# A nanobody against pyridoxamine 5'-phosphate oxidase

This site on pyridoxamine 5'-phosphate oxidase from Chloroflexota mixes aromatic and aliphatic side chains with charged residues and exposed backbone. A binder has to cover the nonpolar surface while giving partners to the polar groups it takes out of water.

Target: MNDNPRLQTERNIWLATTRPNGKPHLIPIWFVWVEERFYICTGGDSVKVKNLMANPRASVALEDGNRPLIAECTVRFVEKPFPEAVVQTFIDKFDWDIRNDSSYGALVELAPEKWLSWQSG

Starting nanobody: QVKLEESGGGLVQAGGSLRLSCAASERLPPQNSVAWFRQAPGAEREFVAVILWADGKTYYADSVKGRFTISRDNAKVTVYLQMNNLKREDTAVYFCAVLDLDIYSSDPEYYIYWGQGTQVTVSS

Folding the sequences together gives this model.
């Protein structure tokens, strides 16, 4: 269990995915941390979703490279109805009820398999 | 699916003004940005301006800074591009586009929904 408070308070992860041709893709995106999983809500037609459908592996990192917190994750797409705890956390953190956005209906769960964290000098 | 419909294009003399509109079929969520791109014949689409949905911050291509202003309505379903002091080089089809992130990119690849475009023609 990772209790780092930055997982509750920070707004963005950097999300790394792989295109079908192997070219990397890296973008910052809003996230919530619920029950030891990252969740993002995003457009179903986006490059990141296409990448994850073809290869359900991702790496995520918090923003501060001087205090790196990195997870190598497996990914699954969450079917409706969305878990209440996840929906409530998006409301609390971003004033965003993700159930109301049919065009942005891809809820993606990223489950950490390996944590990379180290201090810089 | 978000559908985008541009309007307000037309023929204008150099030095004139136009205001483009882009109507979204539904209210956009806060993790979102809306951009204008343009495409002259034989050219690639180029970034013009963007508004970030959550806080309303705006960014512009260098070629339009000080002449173009992007804004949105209070209902957050329409985006405008006010184009002043128009030049022949501004002649293009103008497209609005949606990116599902609280950032922007000048690369059209990242934008997931596109309008059909509206023609702007600037005469001498």
């Amino acid at each position: 269990m990772n209790d780092n408070p930055r997982l509750q308070t920070e707004r963005n992860i950097w999300l790394a995915t792989t295109r079908p041709n192997g070219k990397p893709h890296l973008i910052p995106i809003w996230f919530v941390w619920v029950e030891e999983r990252f969740y993002i809500c995003t457009g179903g037609d986006s490059v990141k979703v296409k990448n994850l459908m073809a290869n359900p592996r991702a790496s995520v990192a918090l923003e501060d490279g001087n205090r790196p917190l990195i997870a190598e994750c497996t990914v699954r797409f969450v079917e409706k109805p969305f878990p209440e705890a996840v929906v409530q956390t998006f409301i609390d953190k971003f004033d965003w009820d993700i159930r109301n956005d049919s065009s942005y209906g891809a809820l993606v769960e990223l489950a950490p398999e390996k944590w990379l964290s180290w201090q810089s000098g | 699916q978000v559908k985008l419909e541009e309007s307000g294009g037309g023929l204008v003399q150099a030095g004139g003004s136009l205001r483009l509109s882009c109507a979204a079929s539904e209210r956009l969520p806060p993790q979102n940005s809306v951009a204008w791109f343009r495409q002259a014949p034989g050219a690639e689409r180029e970034f013009v301006a963007v508004i970030l949905w959550a806080d309303g911050k705006t960014y512009y291509a260098d070629s339009v800074k000080g002449r173009f202003t992007i804004s949105r309505d209070n209902a957050k379903v329409t985006v405008y591009l006010q184009m002043n002091n128009l030049k022949r080089e501004d002649t293009a089809v103008y497209f609005c586009a949606v990116l599902d992130l609280d950032i922007y990119s000048s690369d059209p690849e990242y934008y997931i929904y596109w309008g059909q475009g509206t023609q702007v023609t600037v005469s001498s």

All structures and effects here are predictions, and none rests on a binding measurement. Numbering runs sequentially along each chain, without an antibody scheme. Each mutant carries one swap and is compared with the working design, the best so far.

## CDR3 and the aromatic patch

Ile112→Leu, in CDR3, scores above the starting nanobody and becomes the working design. Isoleucine rests on target Ser46, while leucine also reaches Asp45. Elsewhere, binder Val2 and Asn32 gain contact with target Tyr104, and binder Asp102 gains a hydrogen bond to target Trp30, so the benefit may be partly indirect.

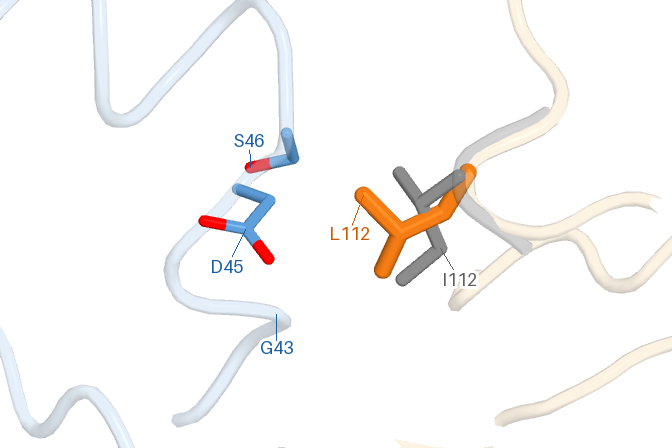
Ile112→Leu near target Gly43, Asp45 and Ser46, with the old side chain gray, the new one orange and target residues blue. Dashes in these pictures mark polar contacts in a single prediction; the text counts only contacts that most of the models share.

Val98→Leu, at the base of CDR3, leaves predicted binding about the same and is not kept. Valine only grazes target Tyr104. The longer leucine lies against it, to no evident benefit.

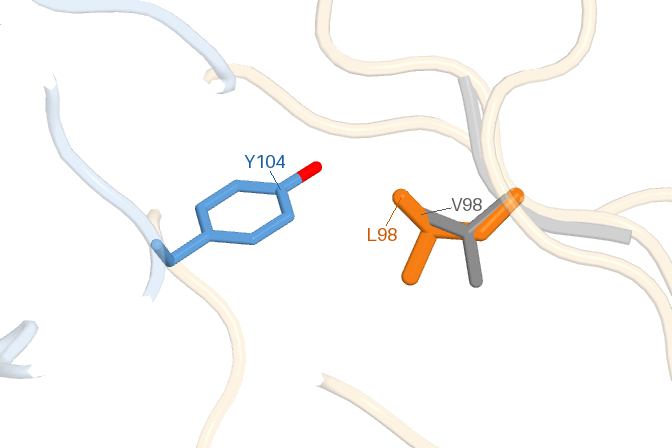
Val98→Leu beside target Tyr104.

Pro30→Gln, in CDR1, is predicted to impair binding severely. Proline touches target Trp30 and Trp96. Glutamine keeps the first but trades the second for a hydrogen bond to the backbone of target Asp95. Binder Arg27 also loses its salt bridge to target Asp101. Proline's ring probably both fits the tryptophans and shapes the loop.

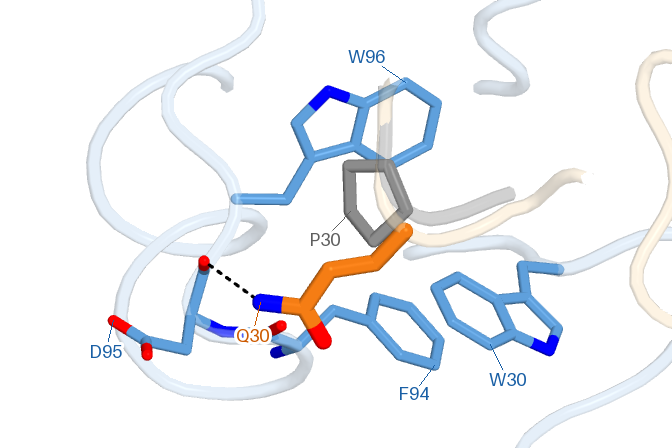
Pro30→Gln with target Trp30, Asp95 and Trp96.

The CDR3 mutant Leu101→Phe scores below the working design. Leucine covers target Ile27 and Ile29, whereas phenylalanine meets Ile27 and Lys48, and binder Asn32 and Asp100 lose contact with target Tyr104. The flat ring may fit this aliphatic surface less well.

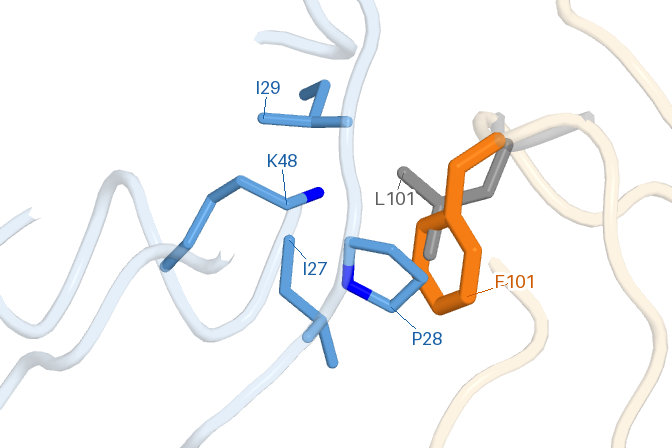
Leu101→Phe with target Ile27, Ile29 and Lys48.

Tyr110→Glu, also in CDR3, is predicted to improve binding and is carried forward. Tyrosine leans on target Ile27, while glutamate lies against target His25 and hydrogen-bonds to it. Binder Leu101 gains contact with target Lys48, though binder Glu26 loses its hydrogen bond to target Ser103. A polar partner for the histidine plausibly explains the gain.

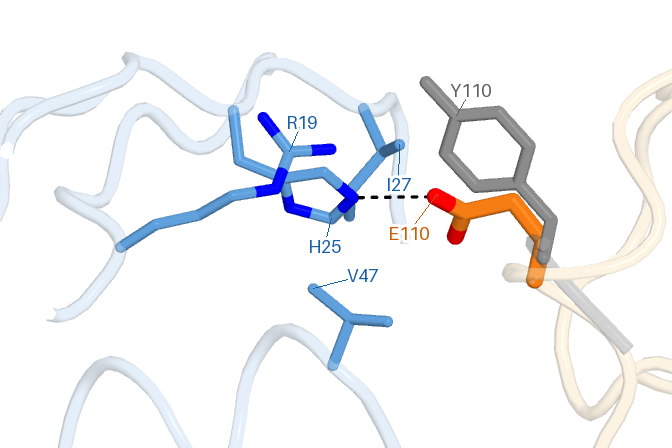
Tyr110→Glu with target Arg19, His25, Ile27 and Val47.

With Asp107→Pro in CDR3, the nanobody is predicted to bind better, and the swap joins the working design. Neither residue makes lasting contact with the target. Binder Glu26 regains its hydrogen bond, while binder Leu101 and Ile103 lose packing against target Lys48 and Pro28, respectively. These contacts do not clearly explain the result, though proline may steady the loop.

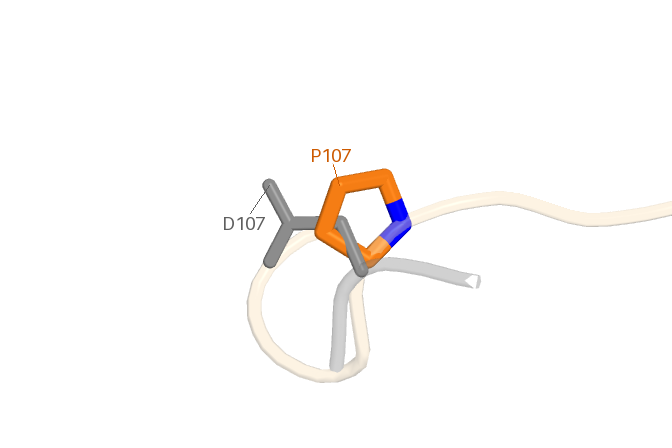
Asp107→Pro, with no target residue close enough to draw.

## Around target Cys41, Thr42 and Tyr104

Asp100→Tyr, in CDR3, scores far below the working design. Aspartate hydrogen-bonds to target Thr42 and the Gly43 backbone, and forms a salt bridge with target Lys48. The mutant cannot be placed reliably on the target, so its contacts are unknown. A bulky, neutral ring presumably cannot stand in for the compact carboxylate.

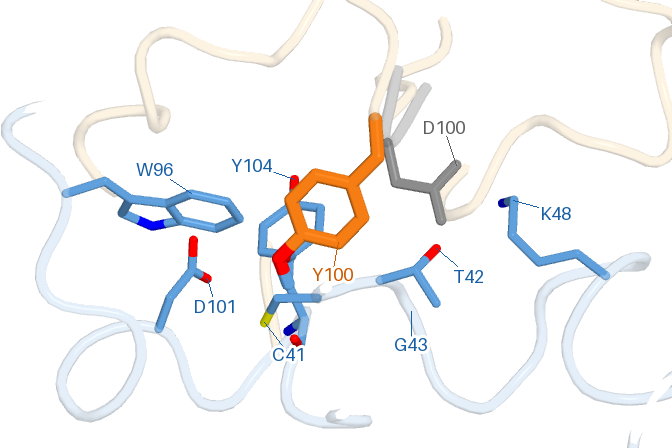
Asp100→Tyr with target Thr42, Gly43 and Lys48.

Asn32→Phe, in CDR1, scores level with the working design and is set aside. Phenylalanine packs against target Tyr104, which asparagine only brushes. Binder Glu26 and Arg27 add contacts, but binder Asp100 and Tyr113 lose some, so the changes may cancel.

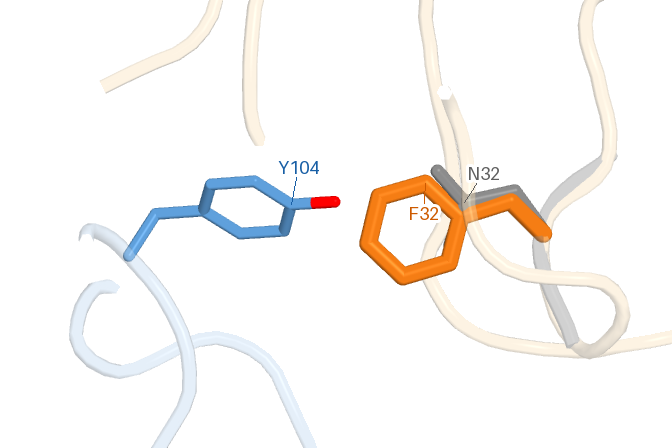
Asn32→Phe beside target Tyr104.

The CDR1 mutant Gln31→Val is predicted to bind far worse. Both side chains touch target Trp30 and Trp96, but only glutamine hydrogen-bonds to the backbone of target Trp30 and Cys41. Binder Val2 and Tyr113 also come away from target Tyr104. The amide's reach and polarity seem to supply something that nonpolar contact cannot.

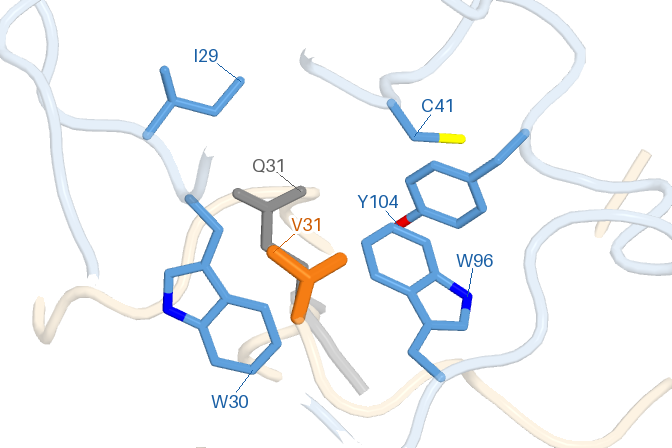
Gln31→Val with target Trp30, Cys41 and Trp96.

Leu28→Arg, also in CDR1, is predicted to impair binding greatly. Leucine sits against target Tyr104, and the arginine mutant has no trustworthy modelled complex. A long, charged side chain is probably hard to accommodate in this nonpolar contact.

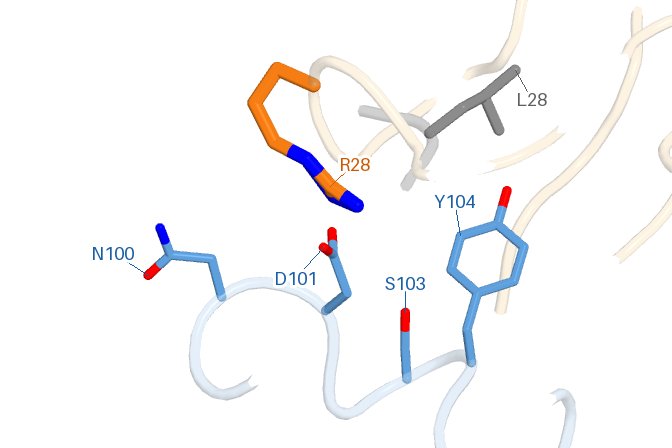
Leu28→Arg laid onto the earlier design's pose, near target Asp101, Ser103 and Tyr104.

## The aliphatic strand and the edges of the site

Leu101→Ile, in CDR3, makes little difference to predicted binding, so leucine stays. Isoleucine keeps target Ile27 and exchanges Ile29 for Pro28 and Lys48, while binder Glu109 gains a salt bridge to target Arg19. Since phenylalanine also loses target Ile29, its poorer result more likely reflects size or shape than that one contact.

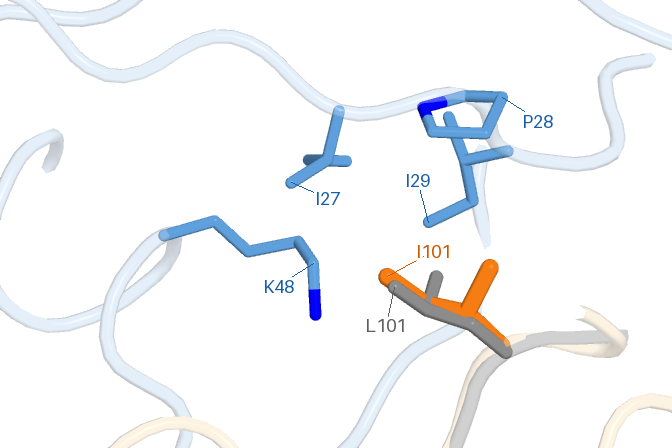
Leu101→Ile with target Ile27, Pro28, Ile29 and Lys48.

Leu112→Ile, which restores the original CDR3 residue, scores about the same as the working design, and leucine is retained. Both touch target Ser46, though binder Val2 loses target Tyr104 in the mutant. Leucine's earlier advantage does not reappear, perhaps because the loop has since changed at positions 107 and 110.

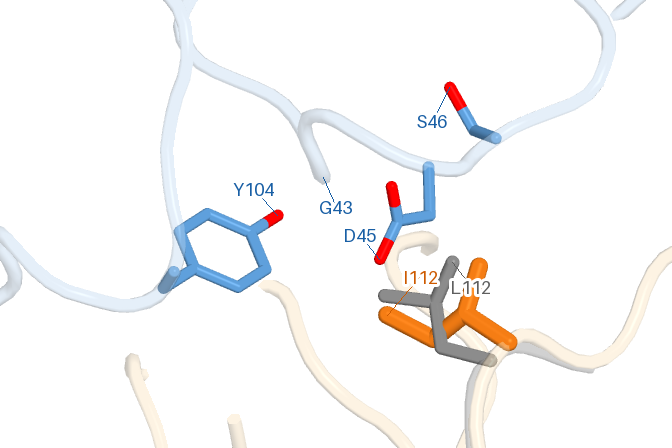
Leu112→Ile with target Gly43, Asp45 and Ser46.

Arg27→Pro, in CDR1, leaves predicted binding essentially unchanged and is not adopted. Arginine's salt bridge to target Asp101 disappears, and proline finds no steady partner. The bridge therefore looks dispensable, and its loss is unlikely to explain the Pro30→Gln result alone.

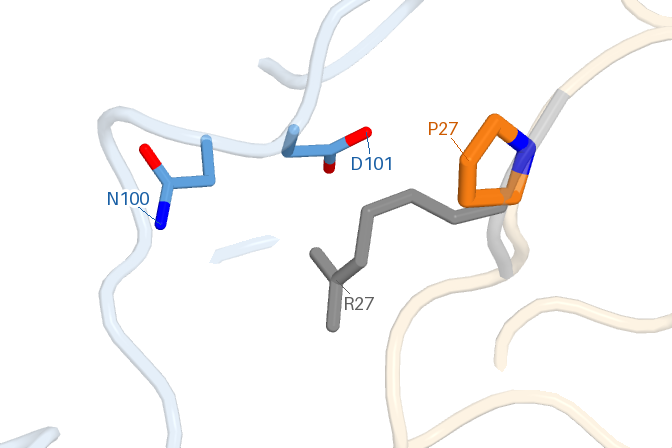
Arg27→Pro near target Asn100 and Asp101.

The CDR1 mutant Asn32→Val is predicted to bind about as well as the working design, which stands. Valine makes fuller contact with target Tyr104 than asparagine does, and binder Val98 and Asp100 also reach that residue. As with phenylalanine here, more contact brings no clear gain.

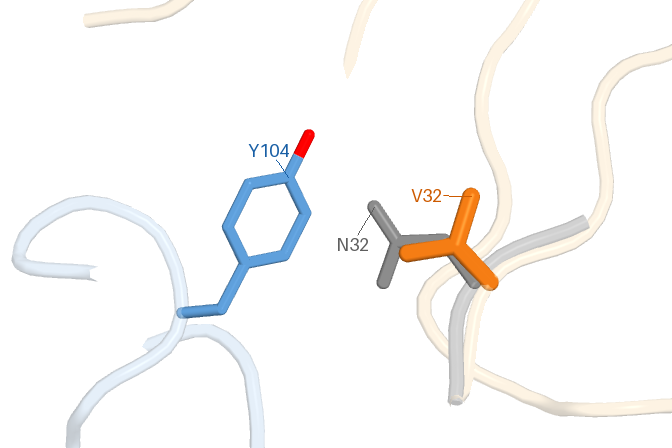
Asn32→Val beside target Tyr104.

Glu110→Asn, in CDR3, scores on a par with the working design, so glutamate remains. Asparagine preserves the hydrogen bond to target His25 without glutamate's packing against His25 and Val47. This suggests that hydrogen bonding matters more here than negative charge.

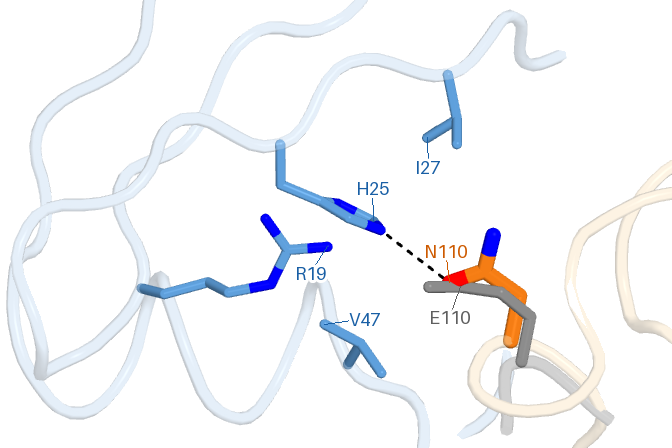
Glu110→Asn with target His25 and Val47.

Predicted binding holds steady with Asp102→Asn in CDR3, and the swap is not kept. Both residues lie against target Trp30, but only aspartate hydrogen-bonds to it. Neither that bond nor the charge appears necessary.

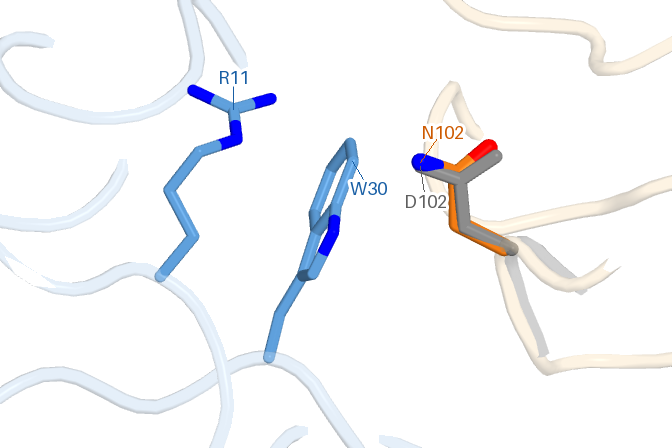
Asp102→Asn with target Arg11 and Trp30.

Val98→Ile, in CDR3, scores neither clearly above nor below the working design, and valine stays. Neither side chain touches the target consistently. Binder Glu26 loses its bond to target Ser103 and binder Tyr113 leaves target Tyr104, at no apparent cost.

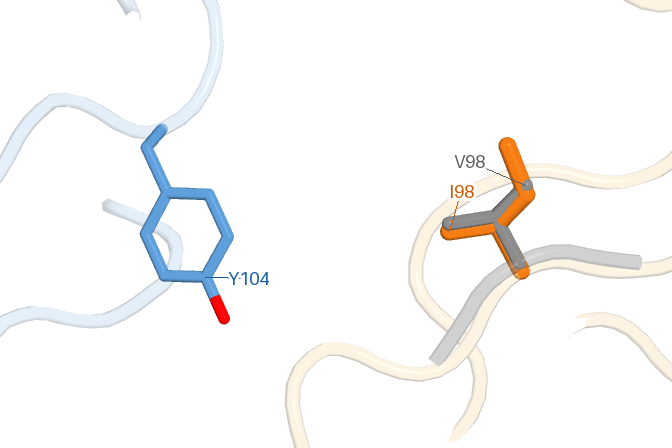
Val98→Ile near target Tyr104.

Ile103→Tyr, in CDR3, is predicted to bind worse. Tyrosine presses against target Pro28, which isoleucine hardly reaches. Binder Leu101 gains target Lys48, while binder Asp100 loses its packing against target Gly43. That loss also occurs in neutral mutants, so the contacts leave the decline unexplained.

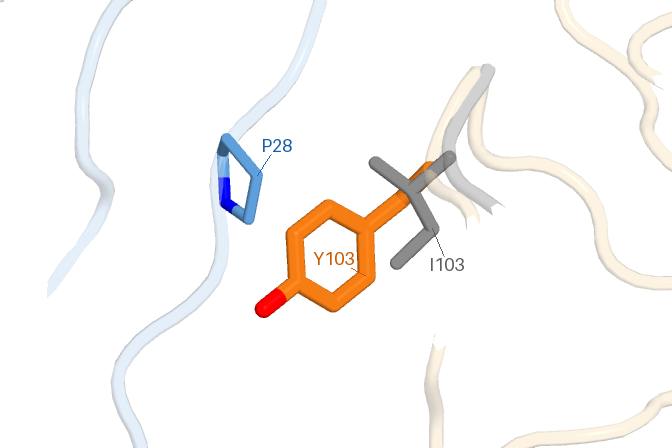
Ile103→Tyr beside target Pro28.

## The whole interface

The best design carries Asp107→Pro/Tyr110→Glu/Ile112→Leu. It scores far above the starting nanobody, and its interface is predicted with confidence.

Final nanobody: QVKLEESGGGLVQAGGSLRLSCAASERLPPQNSVAWFRQAPGAEREFVAVILWADGKTYYADSVKGRFTISRDNAKVTVYLQMNNLKREDTAVYFCAVLDLDIYSSPPEEYLYWGQGTQVTVSS

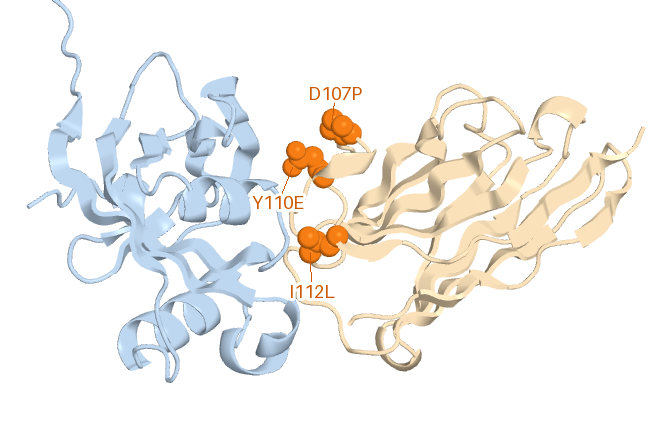
The final complex, with the target pale blue, the binder pale orange and side chains that differ from the start as orange spheres.

In CDR1, the predictions favor nonpolar Leu28 against target Tyr104 and Pro30 against target Trp30 and Trp96, with the amide of binder Gln31 reaching the target backbone. Binder Pro29 also covers this aromatic patch but is untested.

In CDR3, they favor a compact carboxylate at position 100 for target Thr42, Gly43 and Lys48, a branched aliphatic residue at 101 over target Ile27, and a hydrogen-bonding side chain at 110 for target His25. Proline is preferred to aspartate at 107, despite making no steady contact, and either leucine or isoleucine serves at 112 in the final loop.

The swaps to avoid are those that put aromatic bulk at binder positions 100, 101 or 103, arginine at 28, glutamine at 30 or valine at 31. Binder positions 27, 32, 98 and 102 tolerate the swaps tried, but extra packing against target Tyr104 from 32 or 98 brings no predicted benefit.